The binder covers a largely hydrophobic surface on a LysR substrate-binding domain-containing protein from Streptosporangiaceae: an exposed β-strand edge and the helices and loops around it. The starting design, an 80-residue minibinder, pairs its fifth strand with that edge.

Target sequence: MPSFVTALGDRRFDLALAYLPFGDQAAWDVVDARADRVVQVLTSAYAAPDGPRPPLPDRPRLILGWHPTGRWHTPEEVSAAALELAFSGDDAVLGVTRPWGDRPA

Starting binder sequence: LHLPISPDPEYQRKALSKSIGKYPGKVELNGEIFEVEAVRIDDNGNTYKLLRDPKTDIYLAAKFDKNNRLKFFIFFLKLR

Computed backbone of the complex, before any changes:
């Protein structure tokens, strides 16, 4: 992640939509520093009762659950939800996260 | 605008980048063509690409593992 710091330089953006499932806090902090609005796109693990805290607690988050029919959402469905959240500014869950045993493979 | 974001393992397995040119390079990701702004490779073989969509001026920062599987990305919209 630090390798992007040099390439980005002083650039600032109006919006960042970040999906960093394997990113550390330093990666999230780079995103936070470079955009007025940030949407954290997070895996369903963040919906567990003892799951990790959102990396940017002051930024809206979209938790990627699963479709009630038992499938993962398409990139198109995820994109629509992320963009909608970027404008609303409210935390959201796409689909469902319970019961946990129904989570698709 | 189609962001290449999905928790589906089938999508993750298919999310590979392809170079289609040399300096300035171009990359096709999920049917979209991006211009390569920067490439870095770490000691573990992970590739970090900063990409720009020339049609919309959207930036994509993406990490690929040594098997060229997409690990994360950040879309940046509107440069000021």
């Amino acid at each position: 992640m630090p390798s992007f710091v040099t390439a980005l330089g002083d650039r600032r953006f109006d919006l960042a939509l970040a999906y960093l499932p394997f990113g550390d806090q330093a990666a999230w902090d780079v995103v936070d520093a470079r955009a007025d609005r940030v949407v954290q796109v997070l895996t369903s693990a963040y919906a567990a009762p003892d799951g990790p805290r959102p990396p940017l607690p002051d930024r809206p988050r979209l938790i990627l659950g699963w479709h009630p029919t038992g499938r993962w959402h398409t990139p198109e469905e995820v994109s629509a939800a992320a963009l909608e959240l970027a404008f609303s500014g409210d935390d959201a869950v796409l689909g469902v996260t319970r019961p946990w045993g129904d989570r698709p493979a | 605008l189609h962001l290449p974001i999905s928790p589906d393992p089938e999508y993750q397995r298919k999310a590979l980048s392809k170079s289609i040119g040399k300096y300035p390079g171009k990359v096709e990701l999920n049917g979209e063509i991006f211009e390569v702004e920067a490439v870095r490779i770490d000691d573990n073989g992970n590739t970090y690409k900063l990409l720009r969509d020339p049609k919309t001026d959207i930036y994509l920062a993406a990490k690929f593992d040594k098997n060229n599987r997409l690990k994360f990305f950040i879309f940046f919209l509107k440069l000021r």

All structures are modeled, and the effects on binding are estimates that no experiment has tested. Each design is made from the parent sequence, meaning the best one so far. Residues belong to the binder unless marked as the target's.

Design 1. L77 lies against target L15 and forms backbone hydrogen bonds with target D14 and L15, while loop residue R80 grazes target D14. What do L77P and R80Y do?

Result: Predicted affinity decreases, and the parent sequence stays. The variant cannot be placed reliably on the target. Proline lacks a backbone NH and may disrupt strand pairing, though its effect is not separated from that of R80Y.

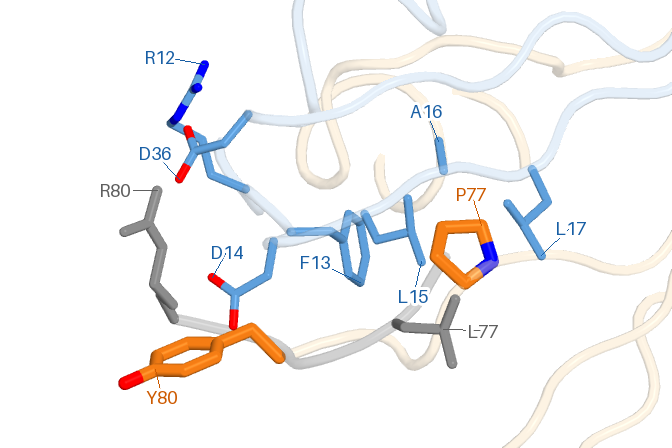
L77P and R80Y are overlaid on the parent's pose near target D14 and L15, with old side chains gray, new ones orange and target residues blue. Throughout, dashed lines are the polar contacts of just the one model drawn; the description keeps to bonds found in a majority of the models.

Design 2. A62, in strand 4, makes only glancing contact with target F4. How does A62G fare?

Result: It scores level with the parent sequence and is not kept. Glycine stays just as peripheral to target F4, suggesting that the methyl group adds little.

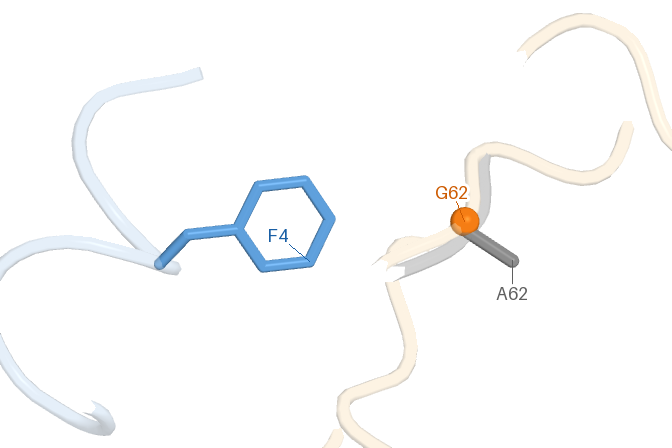
A62G is shown beside target F4.

Design 3. R40, in strand 2, rests against target S3, and K71, in strand 5, against target F22. What follows from R40E with K71G?

Result: The pair is predicted to boost binding and enters the parent sequence. E40 reaches target S3 and T6, G71 only skims target P21 and F22, and L79 picks up target L15. Glutamate may suit the small hydroxyl-bearing residues nearby, but either change could be responsible.

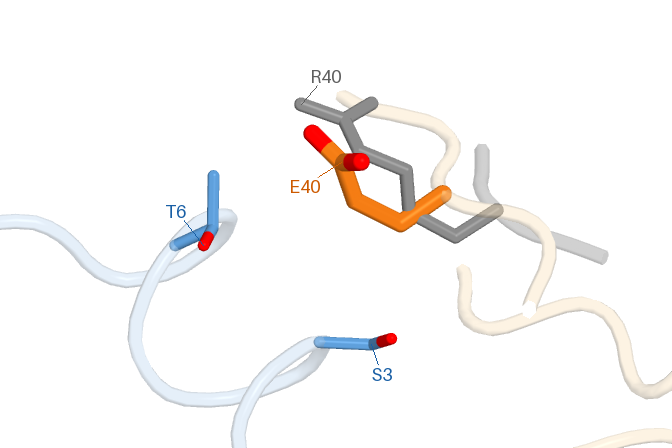
R40E is shown with target S3 and T6.

Design 4. A61, in strand 4, contacts target F4, while F72, in strand 5, nestles among target M1, F4, L20 and G23. What is the effect of A61V with F72I?

Result: This is a predicted loss, and neither change is kept. V61 touches target F4 and L8, but I72 merely brushes target Y19, P21 and F22. Its neighbors F73 and I74 lose their packing against target Y19 and A18, respectively. Removing the aromatic ring is a plausible cause, although valine could also crowd its site.

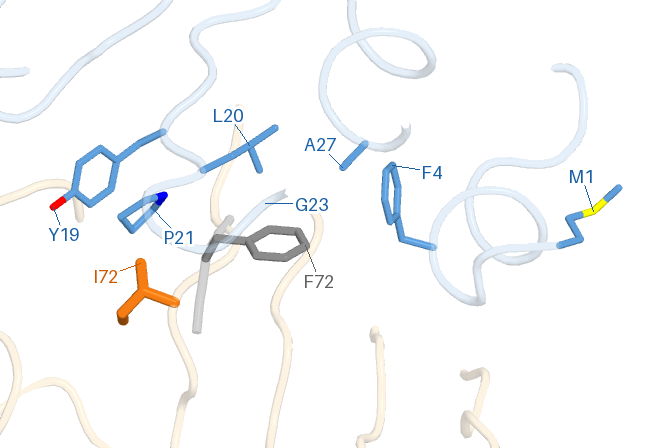
F72I is shown among target M1, F4, Y19, L20 and P21.

Design 5. The methyl group of A61 sits against target F4. What happens with A61E alone?

Result: The change is predicted to destabilize the complex and is dropped. E61 still meets target F4, but Y48 and F72 lose contact with it. A larger, charged side chain probably fits poorly in this hydrophobic cluster.

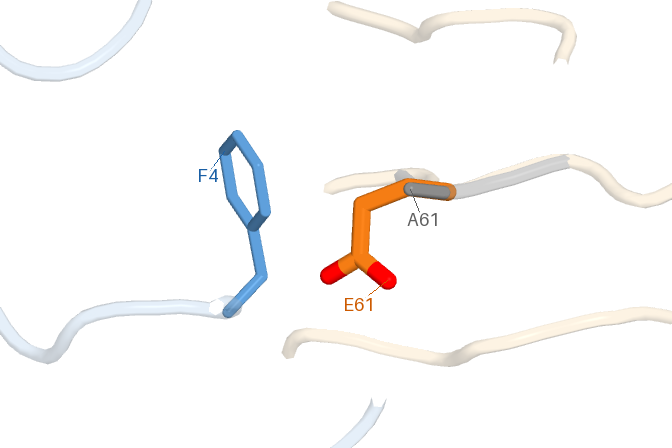
A61E is shown next to target F4.

Design 6. K22, in helix 1, has no consistent contact with the target, and K49, in strand 3, only grazes target F4. How do K22S and K49L affect the complex?

Result: Predicted affinity increases, and both changes carry forward. Neither new residue engages the target more closely. Elsewhere, S6 and E40 gain hydrogen bonds to the backbone of target H73 and S3, respectively, and Y48 shifts from target S3 to P2, while F73 and L79 lose some packing. The benefit may be indirect, perhaps through the way the binder's sheet settles.

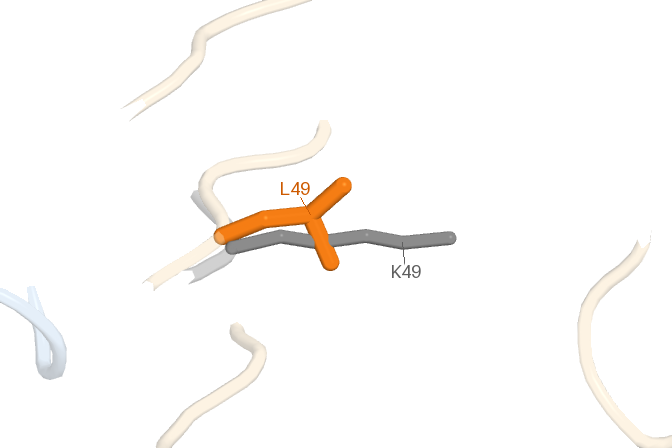
K49L is shown with no target residue close enough to draw.

Design 7. In strand 2, E35 makes no lasting target contact and V39 lightly brushes target S3. What comes of E35S with V39I?

Result: Predicted binding is essentially unchanged, so the parent sequence stands. S35 remains off the interface and I39 at its margin, which may explain the indifference.

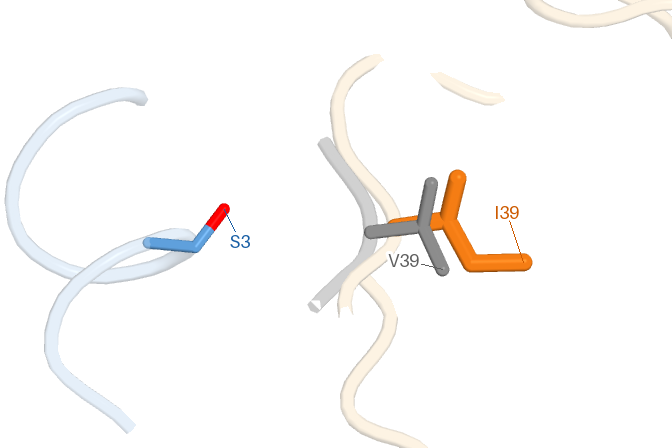
V39I is shown near target S3.

Design 8. A15 lies in helix 1, without any persistent target contact. What does A15I do?

Result: It scores above the parent sequence and replaces it. I15 also stays off the target, but new contacts join I5 to target V41, Y59 to target L8 and L70 to target P21, while some involving L3, I5 and S6 disappear. The larger hydrophobic side chain may improve the binder's own packing and so adjust how it presents its interface.

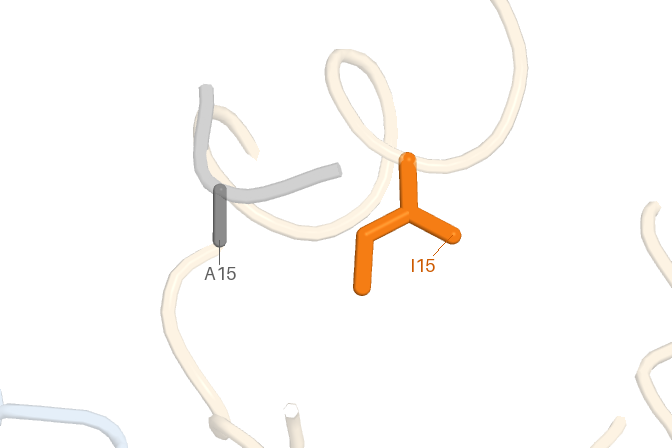
A15I is shown with the old binder overlaid on the new pose and no target residue close enough to draw.

Design 9. Y48, in strand 3, leans on target P2, and F75, in strand 5, pairs through its backbone with target L17. How do Y48D and F75Y fare?

Result: The predicted loss is large, and both are discarded. D48 forms hydrogen bonds with target S3 and the backbone of target F4, and Y75 preserves the strand pairing, but Y59 loses target L8. The new bonds may not repay the cost of taking polar groups out of water, though the blame cannot be assigned to either change.

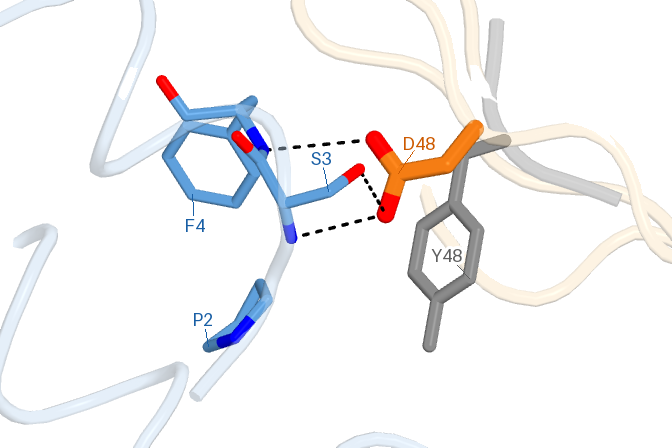
Y48D is shown with target P2, S3 and F4.

Design 10. F76, in strand 5, sits among target F4, L8, F13 and A16. What is the effect of F76L?

Result: The design scores about the same as the parent sequence, which keeps F76. Leucine retains target F13 and A16 but no longer reaches target F4 or L8. A smaller hydrophobic side chain seems sufficient, perhaps helped by new contacts elsewhere, such as L3 with target L83.

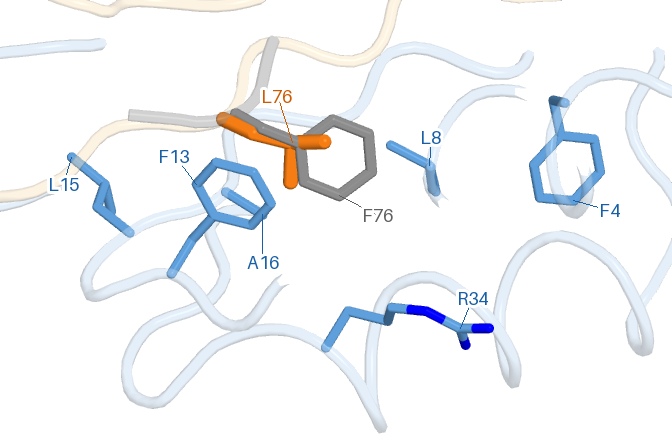
F76L is shown among target F4, L8, F13 and A16.

Design 11. E40 contacts target S3, and Y48 contacts target P2. What happens with E40Y and Y48W?

Result: Predicted affinity decreases sharply, leaving the parent sequence in place. Y40 stays against target S3, while W48 meets target M1 and F4 instead of P2. The added bulk may be hard to accommodate beside the target's N-terminus.

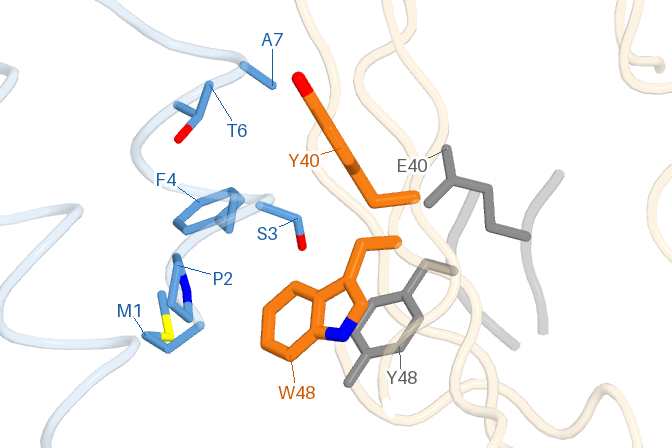
E40Y and Y48W are shown with target M1, P2, S3 and F4.

Design 12. L77 pairs with the backbone of target D14 and L15 and rests on the latter. L79, in the following loop, touches target D14 and F87, with a backbone hydrogen bond to the former. What do L77G and L79K do?

Result: Together they are predicted to diminish binding greatly, and neither is kept. G77 retains only the backbone bond to target L15, and K79 lies against target R11 and F13. Lost hydrophobic packing, a more flexible strand and repulsion between the lysine and target R11 could all contribute.

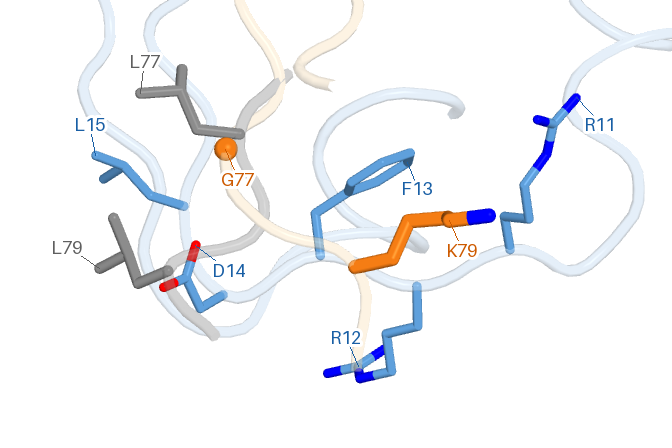
L77G and L79K are shown near target R11, F13, D14 and L15, with the old binder overlaid on the new pose.

Design 13. E40 lies against target S3, and F75 shares backbone hydrogen bonding with target L17. What follows from E40A with F75V?

Result: The design scores far below the parent sequence and is set aside. A40 scarcely reaches target S3, V75 keeps the strand pairing, and Y59 loses both target L8 and its hydrogen bond to target R11. Either shortened side chain could be responsible, and keeping that backbone pairing is apparently not enough.

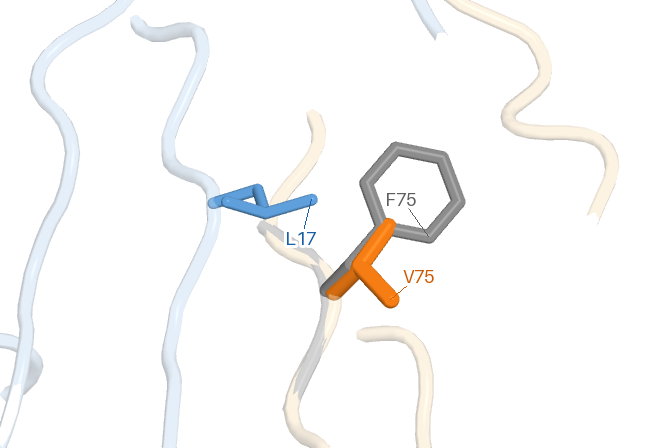
F75V is shown beside target L17.

Design 14. With E40 in contact with target S3, what does E40F do on its own?

Result: It is predicted to destabilize the complex severely, so E40 stays. F40 still touches target S3, while I5, P9 and Y59 lose target V41, W72 and L8, respectively. The local contacts do not explain the size of the effect, but a hydrophobic ring may be ill suited to this polar spot.

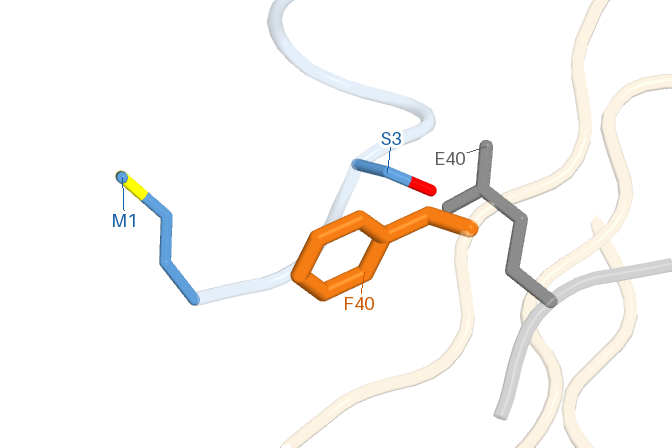
E40F is shown with target M1 and S3.

Design 15. Y59, in strand 4, contacts target L8 and F13 and forms a hydrogen bond with target R11, while F75 pairs with target L17. How do Y59M and F75L fare?

Result: They bring a predicted loss and are not carried forward. M59 touches target R11 and F13 but gives up the hydrogen bond and target L8. L75 keeps its backbone pairing, and E37 gains a salt bridge to target R11. Tyrosine's combination of ring and hydroxyl may suit this mixed patch better, though F75L could also be responsible.

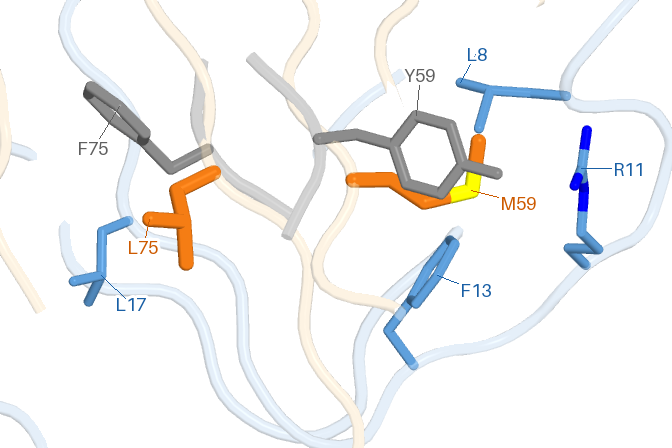
Y59M and F75L are shown with target L8, R11, F13 and L17.

Design 16. G71 skims the target from Y19 to F22, and F72 lies against target F4 and L20. What comes of G71K with F72E?

Result: Predicted affinity decreases steeply, and the parent sequence is retained. K71 contacts target F22. E72 leaves target F4 to lie along target L20 to F22, bonding to the backbone of target F22 and G23, and L3 loses its hold on target L17 and S79. As with F72I, removing the ring from a hydrophobic site is a likely cause, although the restored lysine may share the blame.

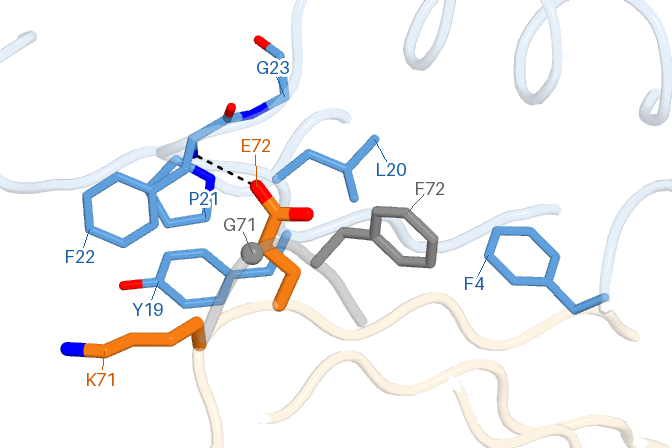
G71K and F72E are shown with target F4, L20, P21, F22 and G23.

The best overall is design 8, which carries A15I, K22S, R40E, K49L and K71G. It scores far above the starting design, and its interface is predicted with confidence.

Final binder sequence: LHLPISPDPEYQRKILSKSIGSYPGKVELNGEIFEVEAVEIDDNGNTYLLLRDPKTDIYLAAKFDKNNRLGFFIFFLKLR

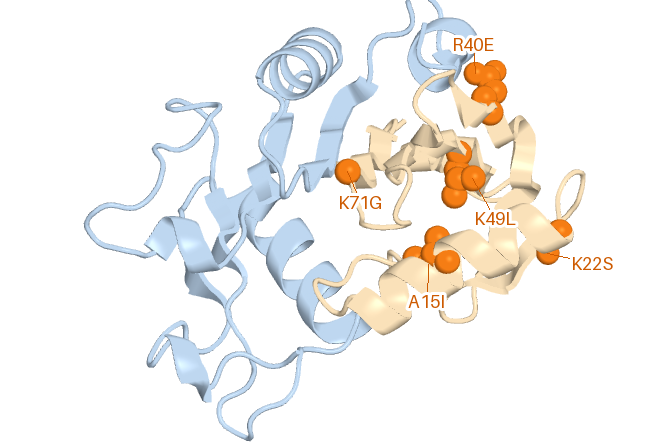
The final complex is shown with the target pale blue, the binder pale orange and side chains that differ from the start as orange spheres.

The predictions favor a binder whose residues 73, 75 and 77 pair through their backbones with the target strand from D14 to Y19, surrounded by hydrophobic side chains. Phenylalanine is preferred at 72, against target F4 and L20, and at 75. So are leucines at 77 and 79, and tyrosines at 48 and 59, the latter spanning target L8, R11 and F13. These preferences all come from paired changes, so each is tentative. Single changes indicate that position 76 accepts leucine as well as phenylalanine, that 61 prefers alanine to glutamate, and that 40 strongly prefers glutamate to phenylalanine.

Away from the main contacts, the models favor isoleucine at 15, serine at 22 together with leucine at 49, and glycine at 71 alongside E40. They argue against charges beside target F4, aromatic rings at 40, a positive charge near target R11, and proline or glycine at 77. On this surface, new polar contacts gained at the expense of hydrophobic packing tend to accompany weaker predicted binding.